What makes a minibinder better against the DUF6497 protein from Roseivivax marinus?

The target is a DUF6497 family protein from the bacterium Roseivivax marinus, and the chain used here may be only one domain of it. The binder is a 91-residue minibinder. Structures and binding effects alike are computed here, and nothing has been measured in a lab.

Target sequence: MAHADTHGPTIVKLADPGAIDVPSGQNVTLHEVLSEPDGLYRARFVAPDLDVGAGDLDVLTDDAEALCVEVVLPLLDAAALDAARVVVSLSAEPVPFGVAAPEVAQTFESFRIGDEACIWEAF

Starting binder sequence: GIIEISPEIKKRIFKKVQKIAEELGIKPVRFNILLFDEGYLDVHLGVKNEKGEIKSLEIREPYDKEDLEKEILEAFEELIIPLKIALEEEQ

The two are predicted to dock like this:
Amino acid sequence: MAHADTHGPTIVKLADPGAIDVPSGQNVTLHEVLSEPDGLYRARFVAPDLDVGAGDLDVLTDDAEALCVEVVLPLLDAAALDAARVVVSLSAEPVPFGVAAPEVAQTFESFRIGDEACIWEAF
Amino acid sequence: GIIEISPEIKKRIFKKVQKIAEELGIKPVRFNILLFDEGYLDVHLGVKNEKGEIKSLEIREPYDKEDLEKEILEAFEELIIPLKIALEEEQ
């Protein structure tokens, strides 16, 4: 709440991706895409069944990578937008960007974009 | 635009982050920092406890460009406290 006034990103209107398939099989919908400087895009997804308590980081990374490669990059390309970086977020419910919501299950995965590939970065 | 953090500063920050997390009994599994020339920083922090449970949080805050290491560590400390509390509530 206290940090809601720090918004800088611009909402980007992209085509509806339709049905989204991820490796885990969980239900995922695209909530919003935000644009930042230097070709950074934040693709914010809602996954009501998100289970971060299982401790399987590979499953979380696999879903996010699939979303980046198979959903985000094609949508940006169709809009003639070039990405240098993509941050994929998964949240159990919608959370406004910049608002701390520690009670909501969330994951964030960062990617650098090269040659139509999403290159994952943990740090 | 986005400001690149020198490898030397990143290394020092990471060592301090690991030490603080160890003292709290948790392990950082994601730690991404973005600094914007416009005067704000974003930090994504993901932590894991001994049971394998993961909690993640992001913040965006204004920062002072004259002391990047201090500002980044302050943002980390702001994130790690609510994350530790959230991990304890899932026991």

The site on the target is a mixed surface. Its strands offer greasy residues (L40, V87, F108, W120) beside charged ones (E36, R42, R44, R85, E109). Around them lie a helix with L57 and T61, the loop from P96 to V104, and F123 near the chain's end. The starting binder covers this mainly with three strands. On strand 1, R30 pairs with target E109 and F36 packs against target P37 and L40. On strand 2, D42 sits between target R42 and E36. On strand 3, E58 pairs with target R44 and L57 rests on target A100, A101 and P102. Each design below is compared with the best one so far, which I'll call the parent.

The first design changes L34, on strand 1 of the binder, to phenylalanine. Introduced into this binder, L34F is a predicted improvement for binding, so it is carried forward. L34 makes only faint contact with target L40 and R42, while F34 packs against target L40 and V87. The likely reason is size: a larger aromatic ring covers more of this greasy patch. Elsewhere, binder E58 also picks up a hydrogen bond to the backbone of target G98.

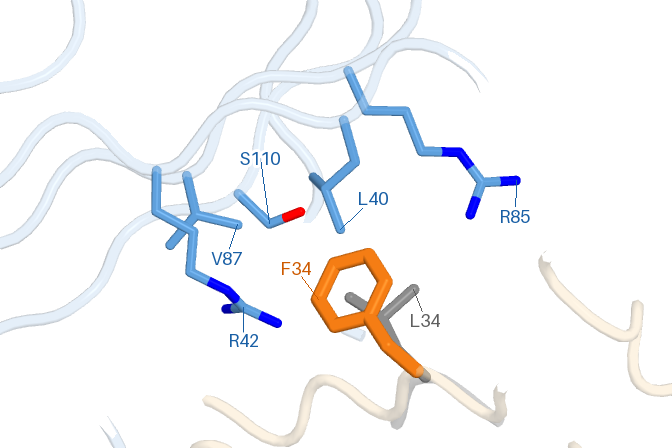
Close-up of L34F, with the old side chain in gray, the new one in orange and target residues L40, R42, R85, V87 and S110 in blue. Dashes in these pictures mark polar contacts in a single prediction; the text counts only contacts that most of the models share.

Next comes G1L, in the loop at the very start of the binder. With G1L, the predicted affinity of the binder for the target falls, and the parent stays as it was. Glycine here only grazes target P37 and D38, and leucine does the same. The contacts therefore don't explain the drop.

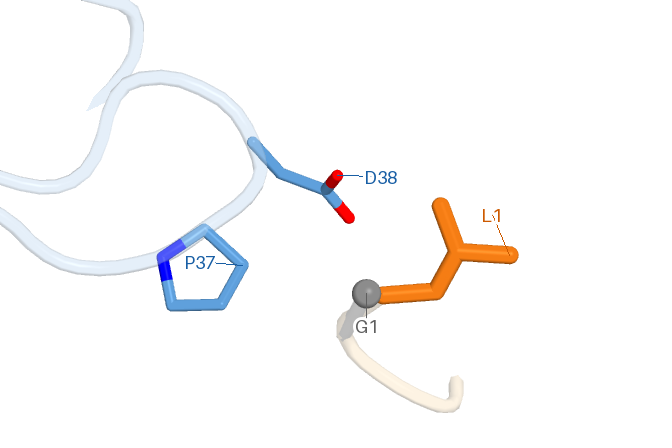
Close-up of G1L beside target residues P37 and D38.

D42T is on strand 2. The interaction between the target and the D42T variant benefits, according to the model, and threonine joins the parent. D42 forms a salt bridge with target R42 but also sits close to target E36, which carries the same negative charge. T42 gives up the salt bridge, keeps a hydrogen bond to target R42 and packs on target R42 and F97. A fair inference is that losing the repulsion from E36 more than pays for losing the salt bridge.

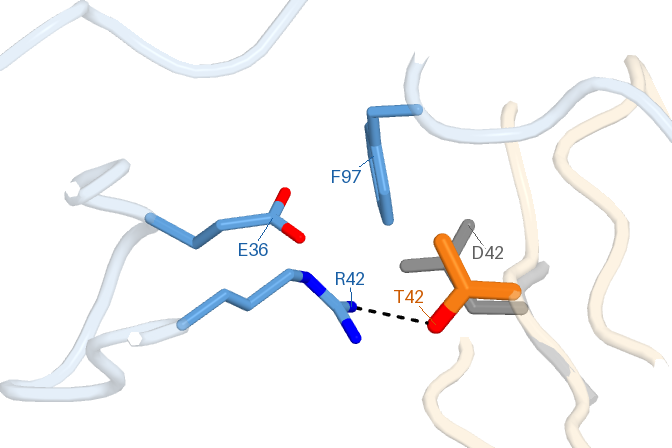
Close-up of D42T, with target residues E36, R42 and F97.

R30K swaps one positive side chain for another in the middle of strand 1. Introduced into this binder, R30K is a setback for binding in the predictions, so arginine stays. R30 bonds to target T61, forms a salt bridge with target E109, and packs on target E109, W120 and A122. K30 keeps the hydrogen bond, the salt bridge and the packing on E109, but loses W120 and A122. Charge alone is probably not enough here, and arginine's broader side chain seems to matter. Two bonds elsewhere also go: the backbone pairing of binder F31 with target A122, and the one from binder S56 to the backbone of target Q106.

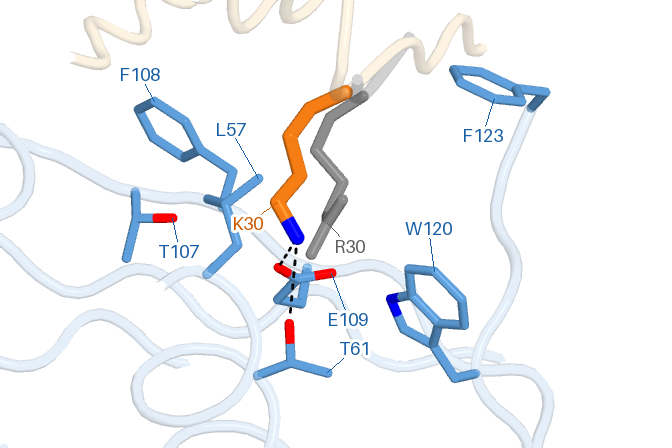
Close-up of R30K, with target residues L57, T61, T107, F108, E109, W120 and F123.

R30Y tries an aromatic at the same position. With R30Y, the predicted affinity of the binder for the target stays about where it was, and the parent keeps its arginine. Y30 loses the salt bridge with target E109 and the bond to target T61. In return it packs on target F108, W120 and A122 and bonds to the backbone of F108. Aromatic contact appears to make up for the missing charge, which fits with lysine faring worse after losing W120 and A122.

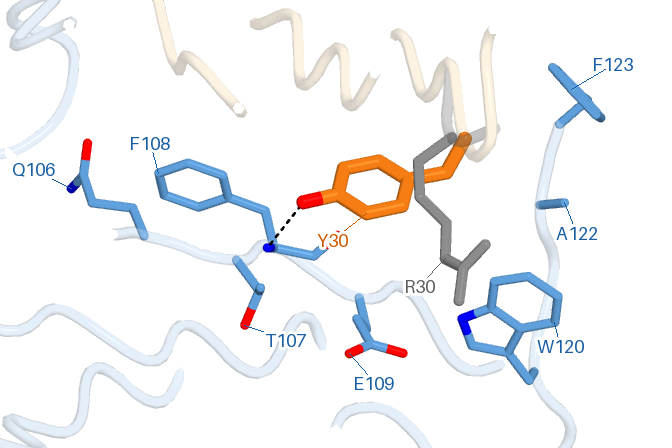
Close-up of R30Y, with target residues Q106, T107, F108, E109, W120, A122 and F123.

E38L lies in the loop between strands 1 and 2. The interaction between the target and the E38L variant is predicted to be essentially unaffected, and the parent is unchanged. Neither glutamate nor leucine has a lasting contact with the target, so a small effect is unsurprising. Binder K55 and R60 gain some packing, on target P102 and G98, without a visible payoff.

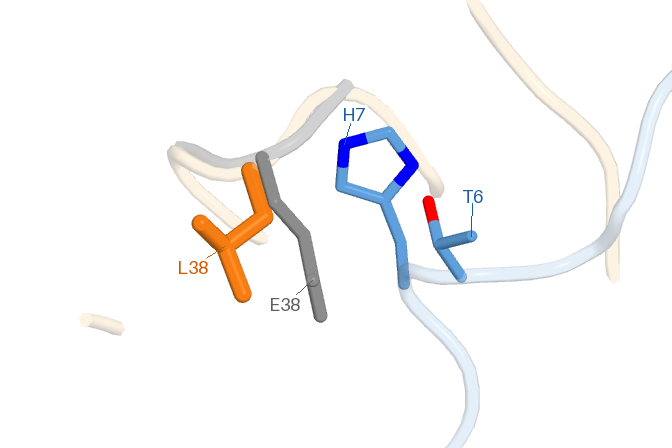
Close-up of E38L, with target residues T6 and H7.

The next design makes three substitutions together: G1S in the first loop, I33A on strand 1 and L57T on strand 3. Introduced into this binder, the trio is a predicted improvement for binding, and all three are carried forward. S1 still only grazes target P37 and D38. A33 now packs on target F123, which I33 did not steadily touch. T57 keeps the packing on target A100 and P102, loses it on A101, and gains a hydrogen bond to the backbone of A101. A small polar side chain plausibly suits that loop, but nothing here separates the three contributions.

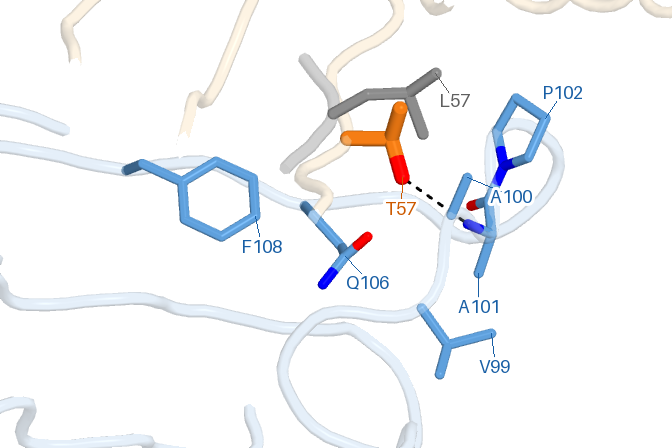
Close-up of L57T, with target residues V99, A100, A101, P102, Q106 and F108.

H44N is on strand 2, facing target F108. With H44N, the affinity of the binder for the target is expected to stay much the same, and histidine remains in the parent. Both side chains pack on F108, so the ring of histidine doesn't seem essential for that contact.

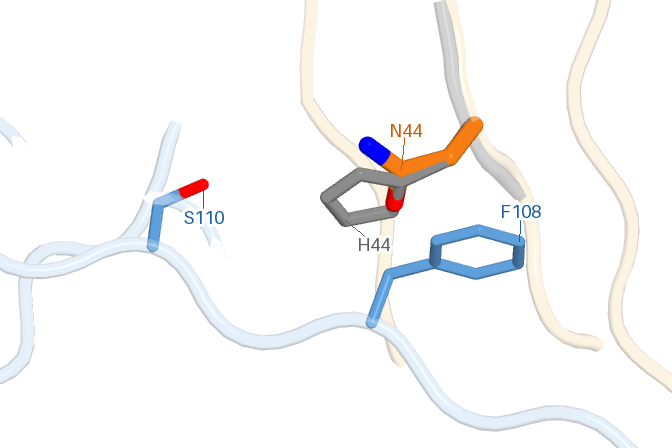
Close-up of H44N, with target residues F108 and S110.

Another triple combines R30K, S56A on strand 3 and P82L on helix 2. The interaction between the target and this variant is about unaffected in the predictions, and the parent stays. K30 loses target W120 again, but keeps E109 and T61 and adds a bond to the backbone of target L57. A56 still packs on target F108 but loses the bond to the backbone of Q106. L82 only grazes target P102, where P82 packs. New contacts to target F123 from binder F31 and F76 may offset these losses. Since R30K alone did worse in an earlier parent, the result can't be read as clearing lysine.

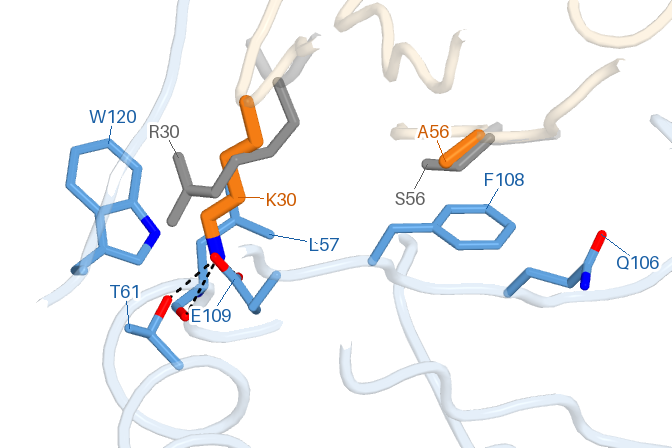
Close-up of R30K and S56A, with target residues L57, T61, Q106, F108, E109 and W120.

I59V trims one carbon from a strand 3 side chain. Introduced into this binder, I59V is a roughly neutral change for predicted binding, and isoleucine stays. I59 packs on target A100, whereas V59 only brushes target G98. That contact seems to contribute little.

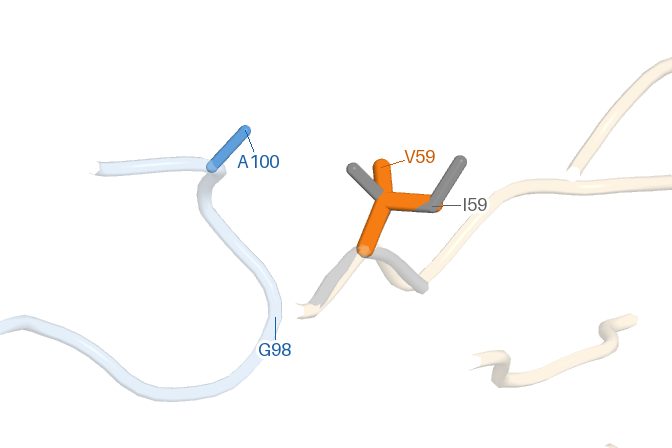
Close-up of I59V, with target residues G98 and A100.

I54R is a much bolder change, also on strand 3. With I54R, the predicted affinity of the binder for the target stays close to the parent's, which is kept. I54 packs on target V52, G55 and L57. R54 keeps V52 and L57 and bonds to the backbone of V52 and G55. The new polar contacts probably balance the greasy contact given up.

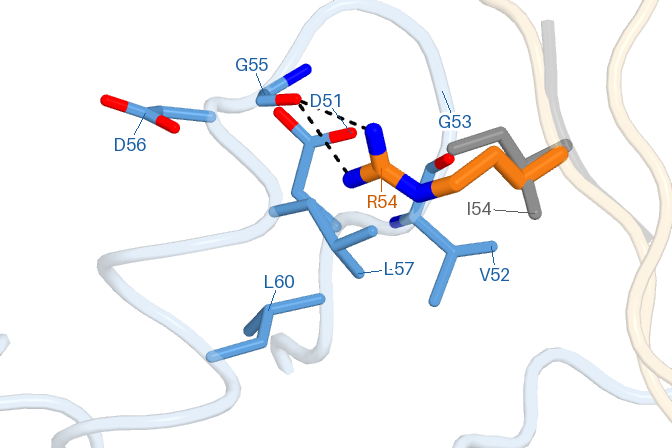
Close-up of I54R, with target residues D51, V52, G53, G55, D56, L57 and L60.

Now three substitutions on strands 1 and 2: R30K, N32V and Y40H. The interaction between the target and this variant suffers badly in the predictions, and the parent stands. K30 keeps only the salt bridge with target E109. V32 cannot replace the hydrogen bond N32 makes to target S110, and its contact with target F123 is slight. H40 loses the packing Y40 has on target D5 and H7. Several contacts disappear at once, so the blame can't be divided among the three.

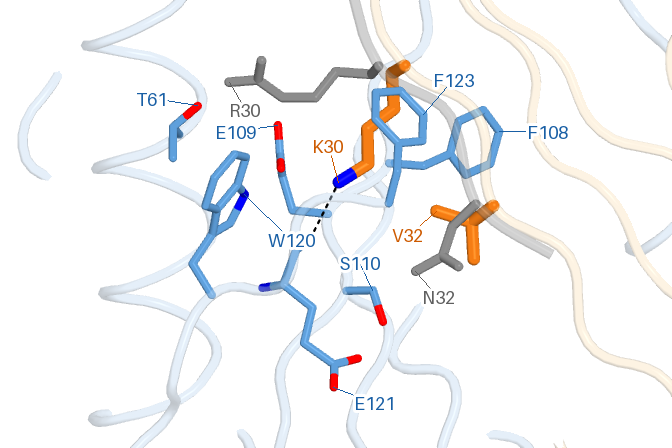
Close-up of R30K and N32V, with target residues T61, F108, E109, S110, W120, E121 and F123.

E53L is at the start of strand 3, near target G53. Introduced into this binder, E53L is close to neutral for predicted binding, and glutamate stays. E53 has only a faint contact with target G53, and L53 packs on it properly. A little more contact with a glycine evidently isn't worth much.

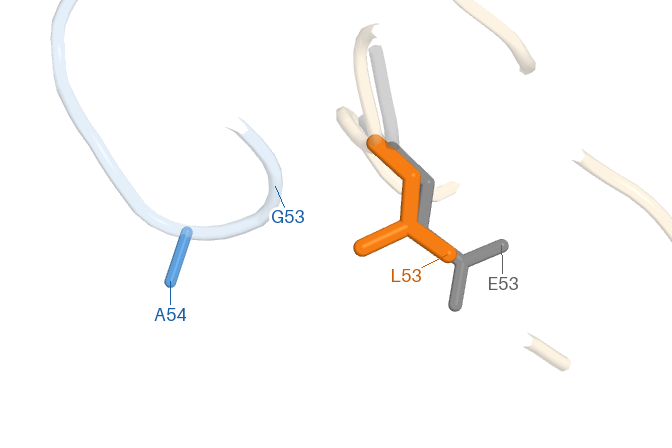
Close-up of E53L, with target residues G53 and A54.

K48T is on strand 2, away from the target. With K48T, the modelled affinity of the binder for the target stays about where it was, and lysine is kept. Neither side chain holds a contact with the target. Small gains nearby, a backbone pairing between binder G52 and target A54 and packing of binder I54 on target G53, don't change the outcome.

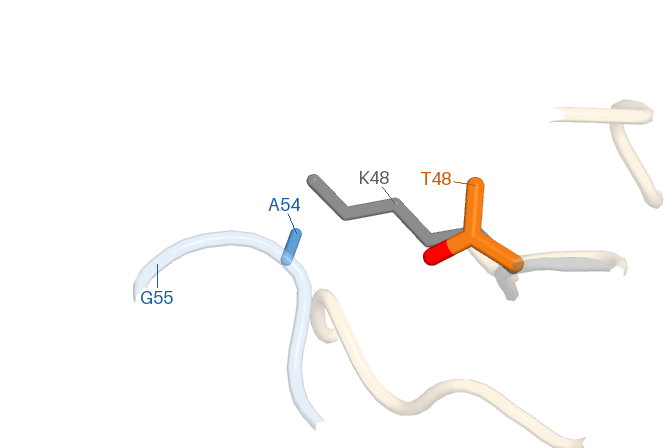
Close-up of K48T, with target residues A54 and G55.

F34V returns to the strand 1 position opened by the first design. The interaction between the target and the F34V variant suffers in the predictions, and phenylalanine stays. F34 now packs on target L40, R85 and V87, while V34 reaches only L40. Valine is greasy but probably too small for this patch. Hydrogen bonds from binder N32 to target S110 and from binder T42 to target R42 are lost as well.

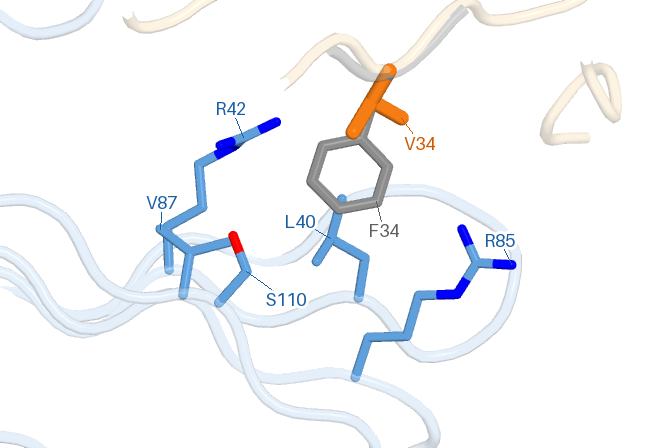
Close-up of F34V, with target residues L40, R42, R85, V87 and S110.

The next triple is S1Y, Y40T and E58W. Introduced into this binder, it is a severe predicted setback for binding, and the parent is retained. The model can't place this variant reliably, so its new contacts are unknown. In the parent, E58 forms a salt bridge with target R44 and packs on target F97, G98 and F108, while Y40 packs on target D5 and H7. Tryptophan has no charge to pair with R44, which may be part of the problem, but the three changes can't be separated.

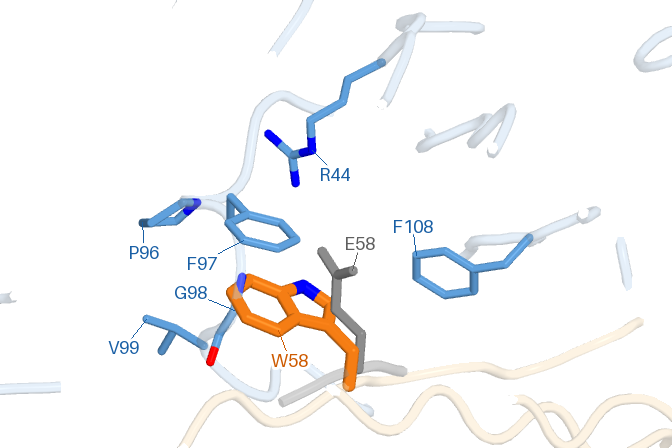
Close-up of E58W, with the variant laid onto the earlier design's pose and target residues R44, P96, F97, G98, V99 and F108 shown.

Then S1N, F34Y and K48H are made together. With these three, the affinity of the binder for the target is predicted to stay about the same, and the parent is not replaced. Y34 packs on target L40, R85 and V87 just as F34 does, N1 packs on target D38, and H48 touches nothing. The ring at position 34 seems to matter more than tyrosine's extra hydroxyl.

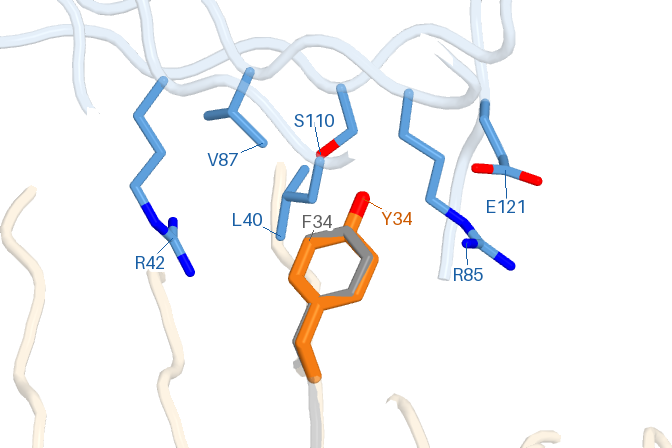
Close-up of F34Y, with target residues L40, R42, R85, V87, S110 and E121.

That leaves the parent from the G1S, I33A and L57T design as the best overall. It carries those three plus L34F and D42T, is predicted to bind far better than the starting binder, and has a confidently modelled interface.

Final binder sequence: SIIEISPEIKKRIFKKVQKIAEELGIKPVRFNAFLFDEGYLTVHLGVKNEKGEIKSTEIREPYDKEDLEKEILEAFEELIIPLKIALEEEQ

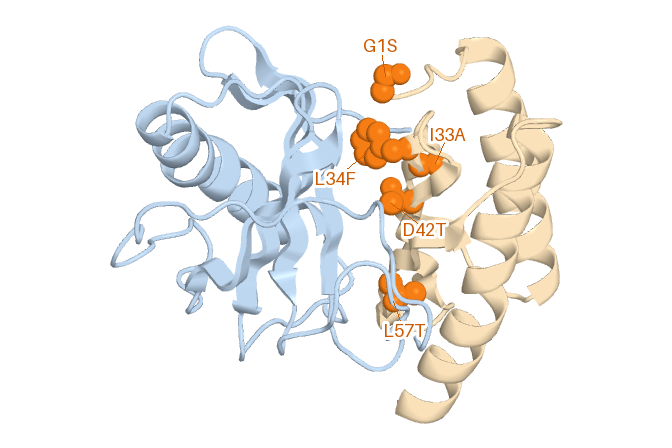
The whole final complex, with the target in pale blue, the binder in pale orange and the side chains that differ from the start as orange spheres.

So what does this target want from a binder? The clearest preference is at position 34, where the predictions favor an aromatic ring against target L40, R85 and V87. Leucine and valine both do worse than phenylalanine, and tyrosine holds level, though only tested in company. At position 42, between target R42 and E36, they favor a small polar residue such as threonine over an acid.

At position 30, they favor a side chain that covers target W120 and A122. Arginine does this while also pairing with E109, and tyrosine matches it without the charge. Lysine is the one to avoid: it is worse alone, and its results in combinations are mixed. At position 57, a small polar residue looks suited to the A100 to P102 loop, but that rests on a design with two other changes.

Keeping N32 near target S110, Y40 near D5 and H7, and E58 opposite R44 is sensible, although the evidence comes only from grouped substitutions that fared far worse. At position 1, leucine is best avoided, for reasons the contacts don't show. Positions 38, 44, 48, 53, 54 and 59 tolerate the changes tried, so they look like better places to adjust other properties than to seek affinity.